Side-chain replacements in a minibinder against a TetR family regulator

The binder covers a largely helical surface of a TetR family transcriptional regulator from Micromonosporaceae. Nonpolar side chains and a helical glycine form the middle of this surface, with a row of aspartates on one side and a tyrosine-bearing loop on the other. The binder, an 82-residue minibinder, meets it mainly through its third helix and the tail that follows.

Target sequence: MTKLGDLIRALADADWDHVDALVDELDRANWEDGLQVVGAAFAVAVNRRFGPGTTPADVARYVSSARANYHDGSALPALEMEGLIRAAIGEPELADNIPPAVALGVEVFILGQLLQDAHLMPEQLDEFIAEAERTAAEYR

Starting binder sequence: RRATPAERARIRRLAREPVGKLEEPTEEEVERVFDAAVNAFEYAARLAPGLSEEERERLIEEAVAAAFVMLLIRRAFRRGPR

Modelled complex:
């Protein structure tokens, strides 16, 4: 089980203590291959959630709802969240001006929300993690 | 190449100034942001040697911004849903 697979599982379980510990460990390792895995997991989850015909307003509404779930959510970067989601669905140029390290945090937050919304069974979560890791490997 | 003393001082100054308009960070949070930003900046600078002074300045700002975004997300998770 990879460190990034552990992070994805902790996010799905809303195990924030474990997420916090894993982020500390990953920060010390400079995330190495983790940026690709998180980005891939984000893209897979986004494309599962948003079907054909998704509009920018649908994405904005989802981001607003996700931020509203948390006490400090209004401080979270809504425009970057919307841009990254829309980039994953078919407007890749919207990510061009978002630094990858900033994108990482946004992707972690949204991925956590999407996984909790999906209520994946353990086998489905295993399959999701495997797909994310395979997709990341295709990029290198 | 490692961060110079001037670059480290700038990263520390930026880490003390709240970004994103959240409640003022604790000293512990400032140190966490500083440490994360130095690590991120040094990693990026090693991957792209020969950066101009302007490019290094931009990397510093990006590293601090990224560290604050991660701080904000971790605070949101820790305080829990509404």

All structures, and the effect of each replacement on binding, are computed rather than measured. Each mutant is made from and compared with the reference, the best design so far, which at first is the starting binder.

1. I73E is computed to be strongly unfavorable. In the reference, Ile73 of the binder's third helix rests against target Gly105 and Phe109. The mutant cannot be placed reliably on the target, so its contacts are unknown, but burying a carboxylate on this nonpolar patch is probably costly.

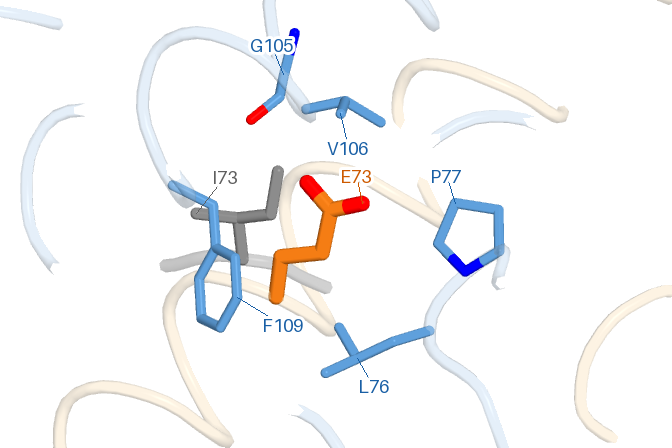
I73E near target Gly105 and Phe109, with the old side chain in gray, the new one in orange and target residues in blue. Dashes in these pictures mark polar contacts in a single prediction; some don't hold up in repeat predictions, and the text doesn't count them.

2. I73Q underperforms by a wide margin in silico, again without a dependable model of the complex. Glutamine is neutral, so charge alone cannot explain both results. The patch at target Gly105 and Phe109 more likely needs a hydrophobic partner, and Ile73 stays in the binder.

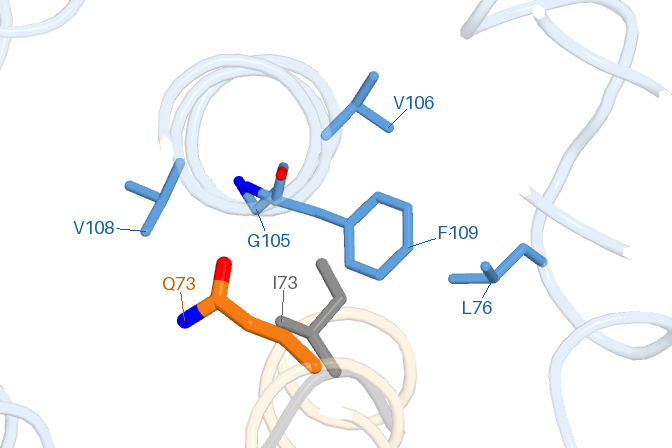
I73Q with target Gly105, Val108 and Phe109.

3. L22F gives a predicted loss. Binder Leu22 lies in a loop and only grazes target Ala75, and the mutant's position on the target is uncertain. The ring may be hard to accommodate, but so faint a contact does not explain the result.

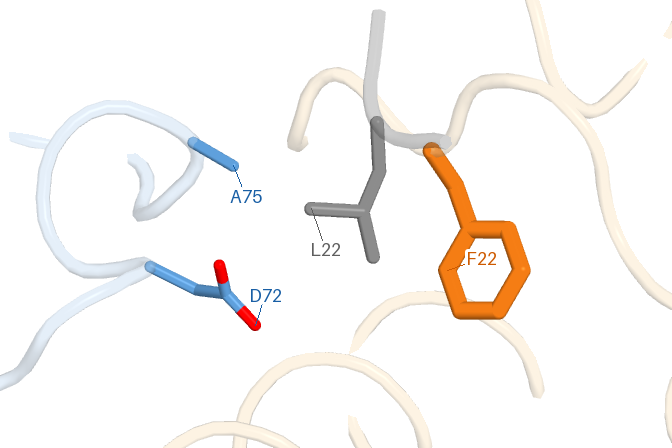
L22F beside target Asp72 and Ala75.

4. F77V brings a large predicted loss. Phe77, in the binder's third helix, sits among target Leu11, Trp16, Tyr70 and Phe109. No trustworthy arrangement emerges for the mutant. Valine is presumably too short to span this hydrophobic pocket, and its β-branching is also less suited to a helix.

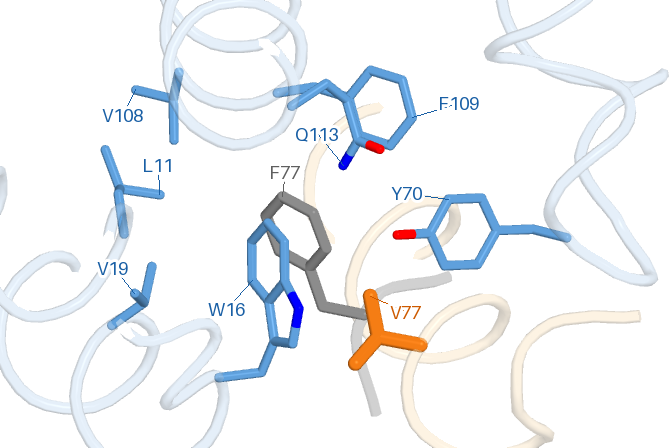
F77V among target Leu11, Trp16, Tyr70 and Phe109.

5. R82E is computed to be neutral and is not retained. The binder's terminal arginine hydrogen-bonds to the backbone of target Ala68, Tyr70 and His71. Glutamate gives up much of this, but bonds to His71 and keeps the main-chain hydrogen bond with target Asn69. Binder Glu23 also gains a bond to His71, so the exchanges may roughly cancel.

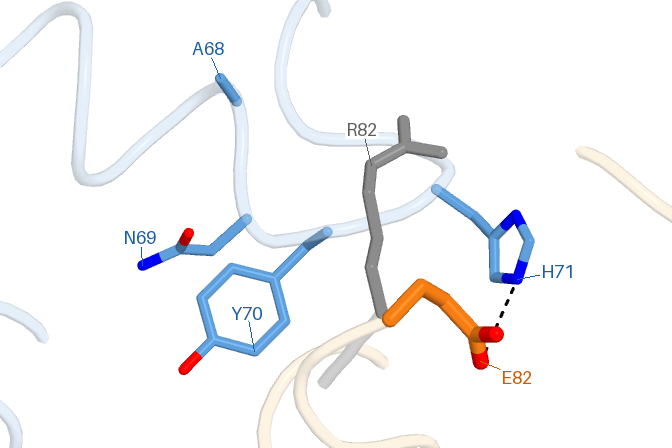
R82E alongside target Ala68, Asn69, Tyr70 and His71.

6. A66G outperforms the reference in silico and is carried forward. Ala66 of the binder's third helix lies against target Ala101 and Val102. Glycine scarcely reaches them, while binder Val69 gains contact with Val102. Removing the methyl group may let the helix settle more closely, outweighing glycine's usual cost to helix stability.

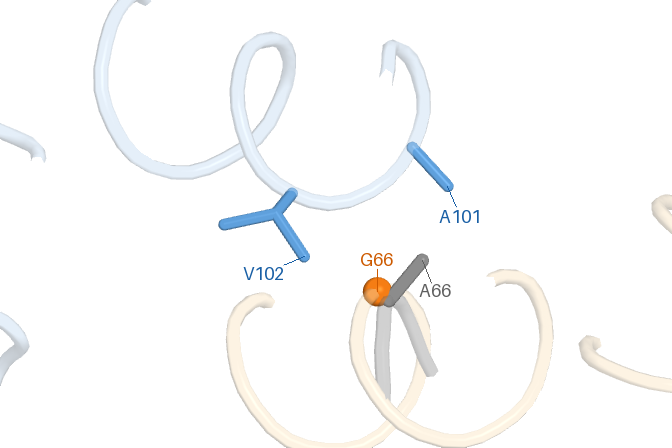
A66G opposite target Ala101 and Val102.

7. N39S leaves predicted binding about the same. Asn39, in the binder's second helix, only brushes target Asp27 and Asn30, whereas serine hydrogen-bonds to Asn30 and to the backbone of Asp27. These bonds may do little more than replace bonds to water, and the reference keeps asparagine.

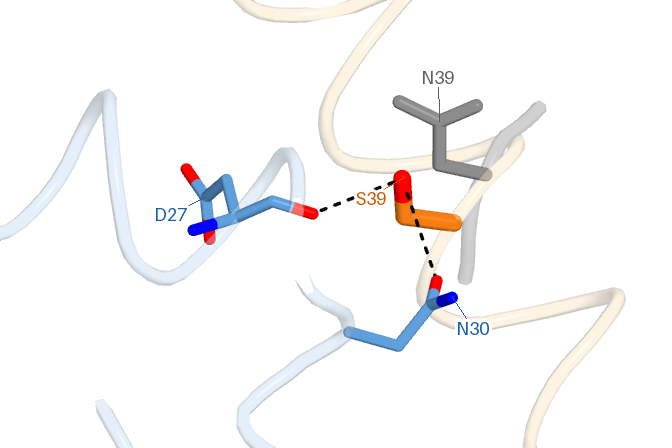
N39S with target Asp27 and Asn30.

8. M70Y is computed to be highly unfavorable. Met70 extends from the binder's third helix to target Val23, Trp31, Leu104 and Gly105, of which tyrosine keeps only Val23. Binder Arg74 also loses its contact with Val23. A flexible methionine seems to follow a recess that the rigid, hydroxyl-bearing ring cannot enter.

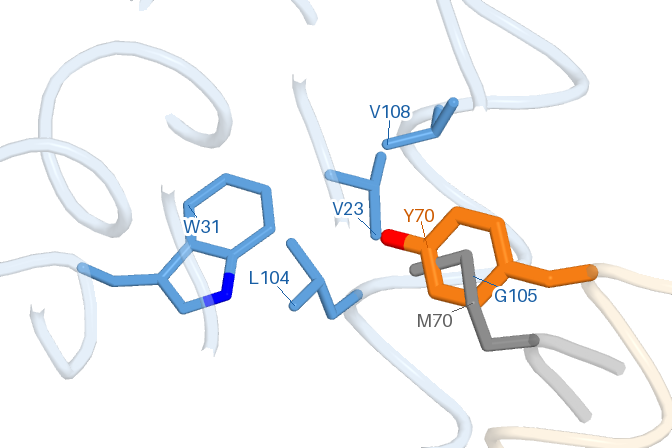
M70Y amid target Val23, Trp31, Leu104 and Gly105.

9. With A76G, the predicted loss is large. Ala76 of the binder's third helix leans on target Tyr70, while glycine hardly meets Tyr70 or His71, and binder Arg82 loses its hold on target Asn69. Reduced packing and a looser helix end probably both contribute. The same replacement thus has opposite effects at binder positions 66 and 76.

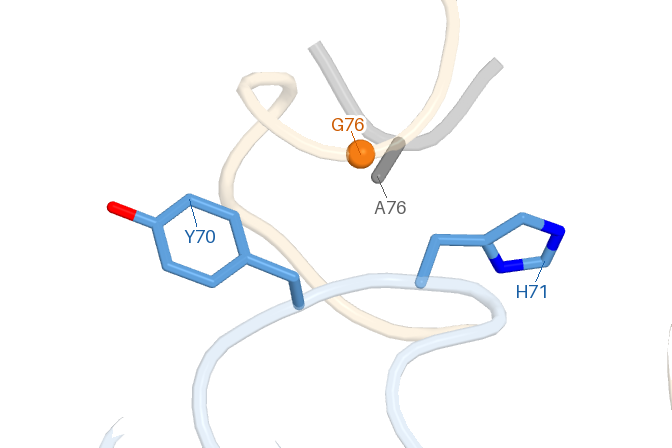
A76G next to target Tyr70 and His71.

10. L72F performs on a par with the reference in silico and is not adopted. From this position in the binder's third helix, both leucine and phenylalanine contact target Ala75. The larger ring apparently finds no further surface worth covering.

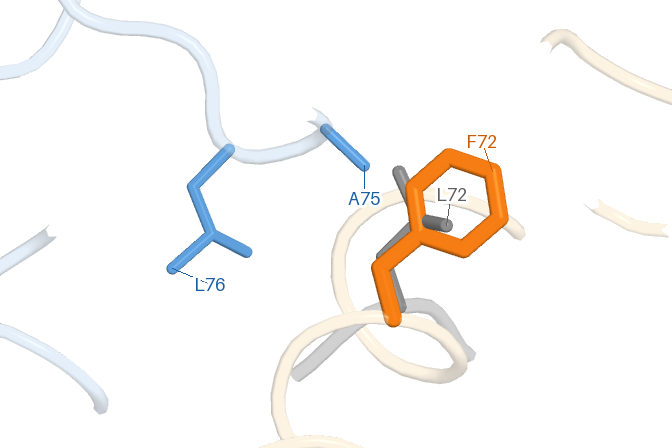
L72F near target Ala75 and Leu76.

11. K21D yields neither a predicted gain nor a loss. Lys21, in the binder's first helix, has only glancing contact with target Ser74, and aspartate has no consistent partner. Tolerance of a charge reversal suggests that the position contributes little to the interface. Lysine remains.

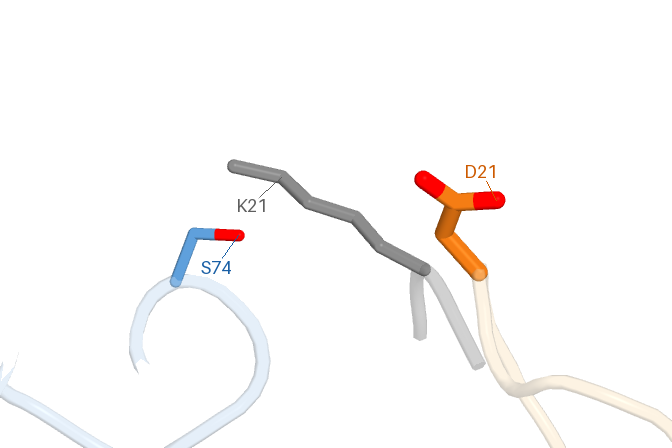
K21D and target Ser74.

12. A76L is computed to be favorable and joins A66G in the reference. Where alanine meets only target Tyr70, leucine also reaches Asp72, Gly73 and the target's own Leu76. Nearby packing shifts, with binder Pro81 gaining contact with Tyr70 and binder Phe77 losing it. The likely benefit is that leucine fills space beside the target loop that alanine leaves open.

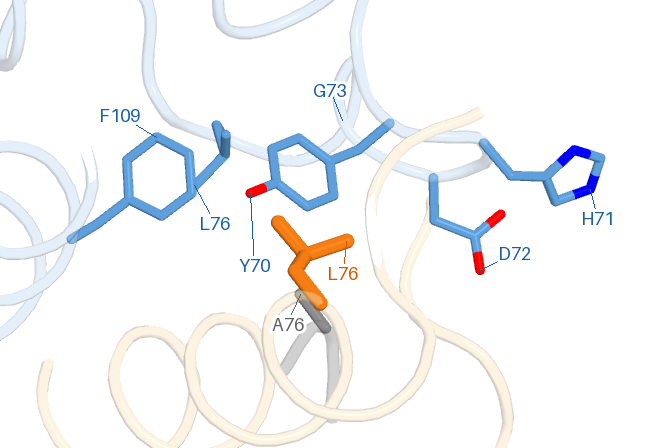
A76L among target Tyr70, Asp72, Gly73 and Leu76.

13. F77L makes no appreciable difference to predicted binding, so phenylalanine stays. Leucine keeps the packing against target Trp16 and Phe109 and the backbone hydrogen bond to Trp16, while trading target Leu11 for Tyr70. Set against the valine mutant, this suggests that the pocket needs hydrophobic reach more than an aromatic ring.

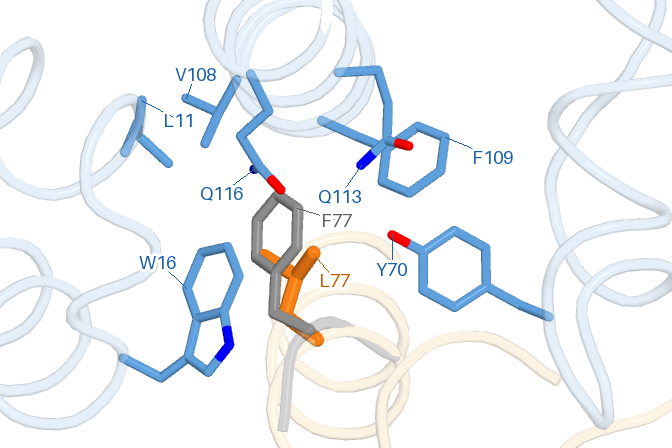
F77L with target Leu11, Trp16, Tyr70 and Phe109.

14. A36R is neutral in silico and is not carried forward. Ala36 of the binder's second helix touches target Asp27, and arginine turns this contact into a salt bridge. However, binder Arg74 and Phe77 lose their hydrogen bonds to target Asp20 and Trp16, respectively, which may offset the new ion pair.

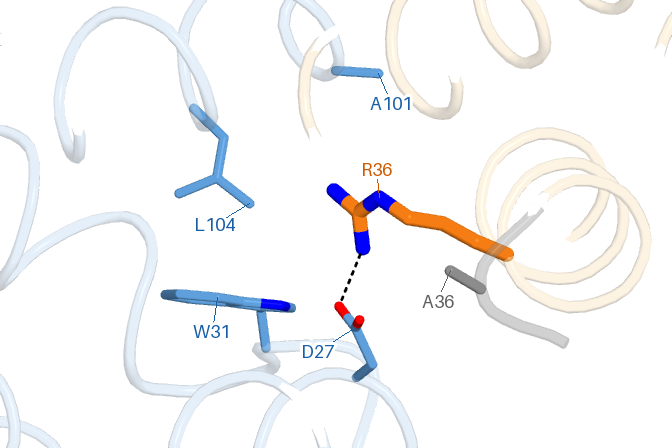
A36R beside target Asp27 and Trp31.

15. For R32Q, predicted binding is essentially unchanged, and the reference stands. Arg32 of the binder's second helix forms a salt bridge with target Asp24, which glutamine only skims. The bridge from binder Arg78 to target Asp17 disappears as well. These ion pairs seem to add little, perhaps because water competes for them.

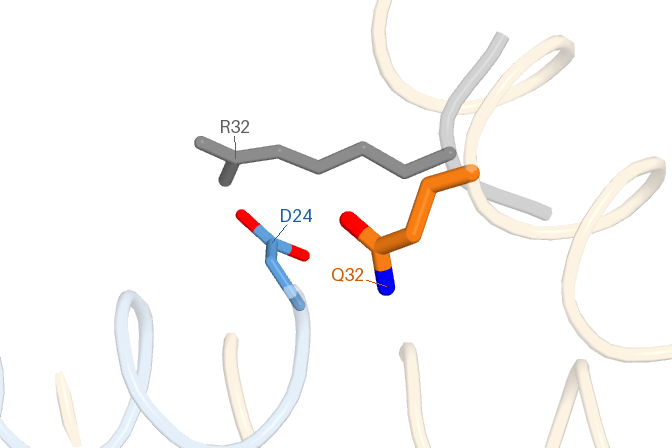
R32Q opposite target Asp24.

16. L76W underperforms in silico. Tryptophan keeps contact with target Tyr70 and reaches Phe109 and Gln113, but leaves target Asp72, Gly73 and Leu76. Binder Pro81 also parts from Tyr70. The indole is plausibly too large for the space that leucine occupies and must point elsewhere, a cost that new polar contacts around the interface do not appear to repay.

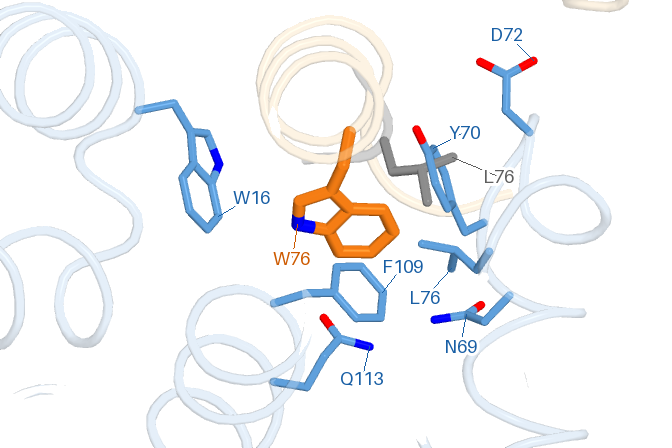
L76W with target Tyr70, Asp72, Leu76, Phe109 and Gln113.

17. L76F produces a large predicted gain and becomes the reference. Phenylalanine preserves leucine's contacts with target Tyr70, Asp72, Gly73 and Leu76 and adds Phe109. Binder Leu22 and Glu23 now engage Asp72, although binder Arg79 loses its salt bridge there, and binder Asn39 hydrogen-bonds to target Asn30. A single ring seems large enough to link the target loop to Phe109, yet small enough to stay where leucine sits.

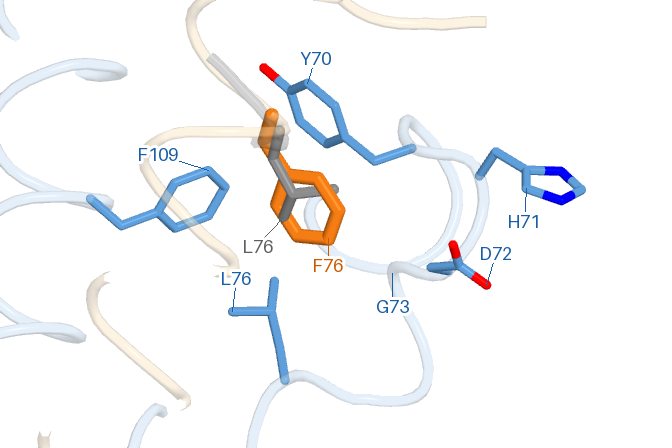
L76F among target Tyr70, Asp72, Gly73, Leu76 and Phe109.

The best design of the series is A66G+A76F, which far outperforms the starting binder in silico.

Final binder sequence: RRATPAERARIRRLAREPVGKLEEPTEEEVERVFDAAVNAFEYAARLAPGLSEEERERLIEEAVAGAFVMLLIRRFFRRGPR

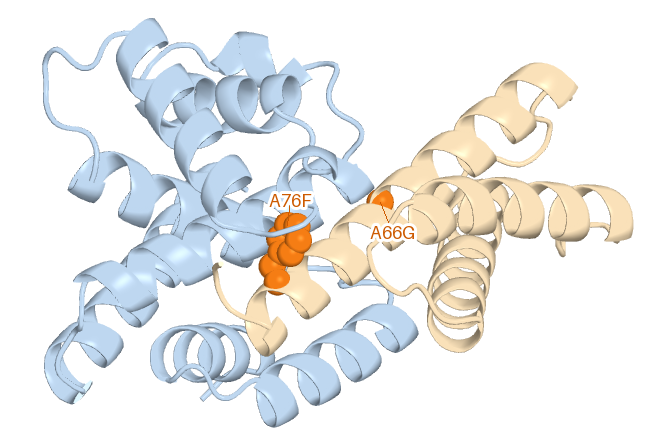
The final complex, with the target in pale blue, the binder in pale orange and the A66G+A76F replacements as orange spheres.

Against this target, the predictions favor a binder whose third helix presents a closely fitted hydrophobic face at positions 70, 73, 76 and 77. They prefer flexible methionine at 70, nonpolar isoleucine at 73, and phenylalanine or leucine at 77. Position 76 does best with phenylalanine, which contacts both target Tyr70 and Phe109, while at position 66, opposite target Ala101 and Val102, glycine is preferred to alanine.

The predictions disfavor polar or charged side chains at binder position 73, tyrosine at 70, valine at 77, glycine or tryptophan at 76, and phenylalanine at 22. The replacements tried at 21, 32, 36, 39, 72 and 82 make little difference, even when they add or remove a hydrogen bond or salt bridge. Predicted binding here responds chiefly to the size and shape of the side chains covering the nonpolar middle of the site.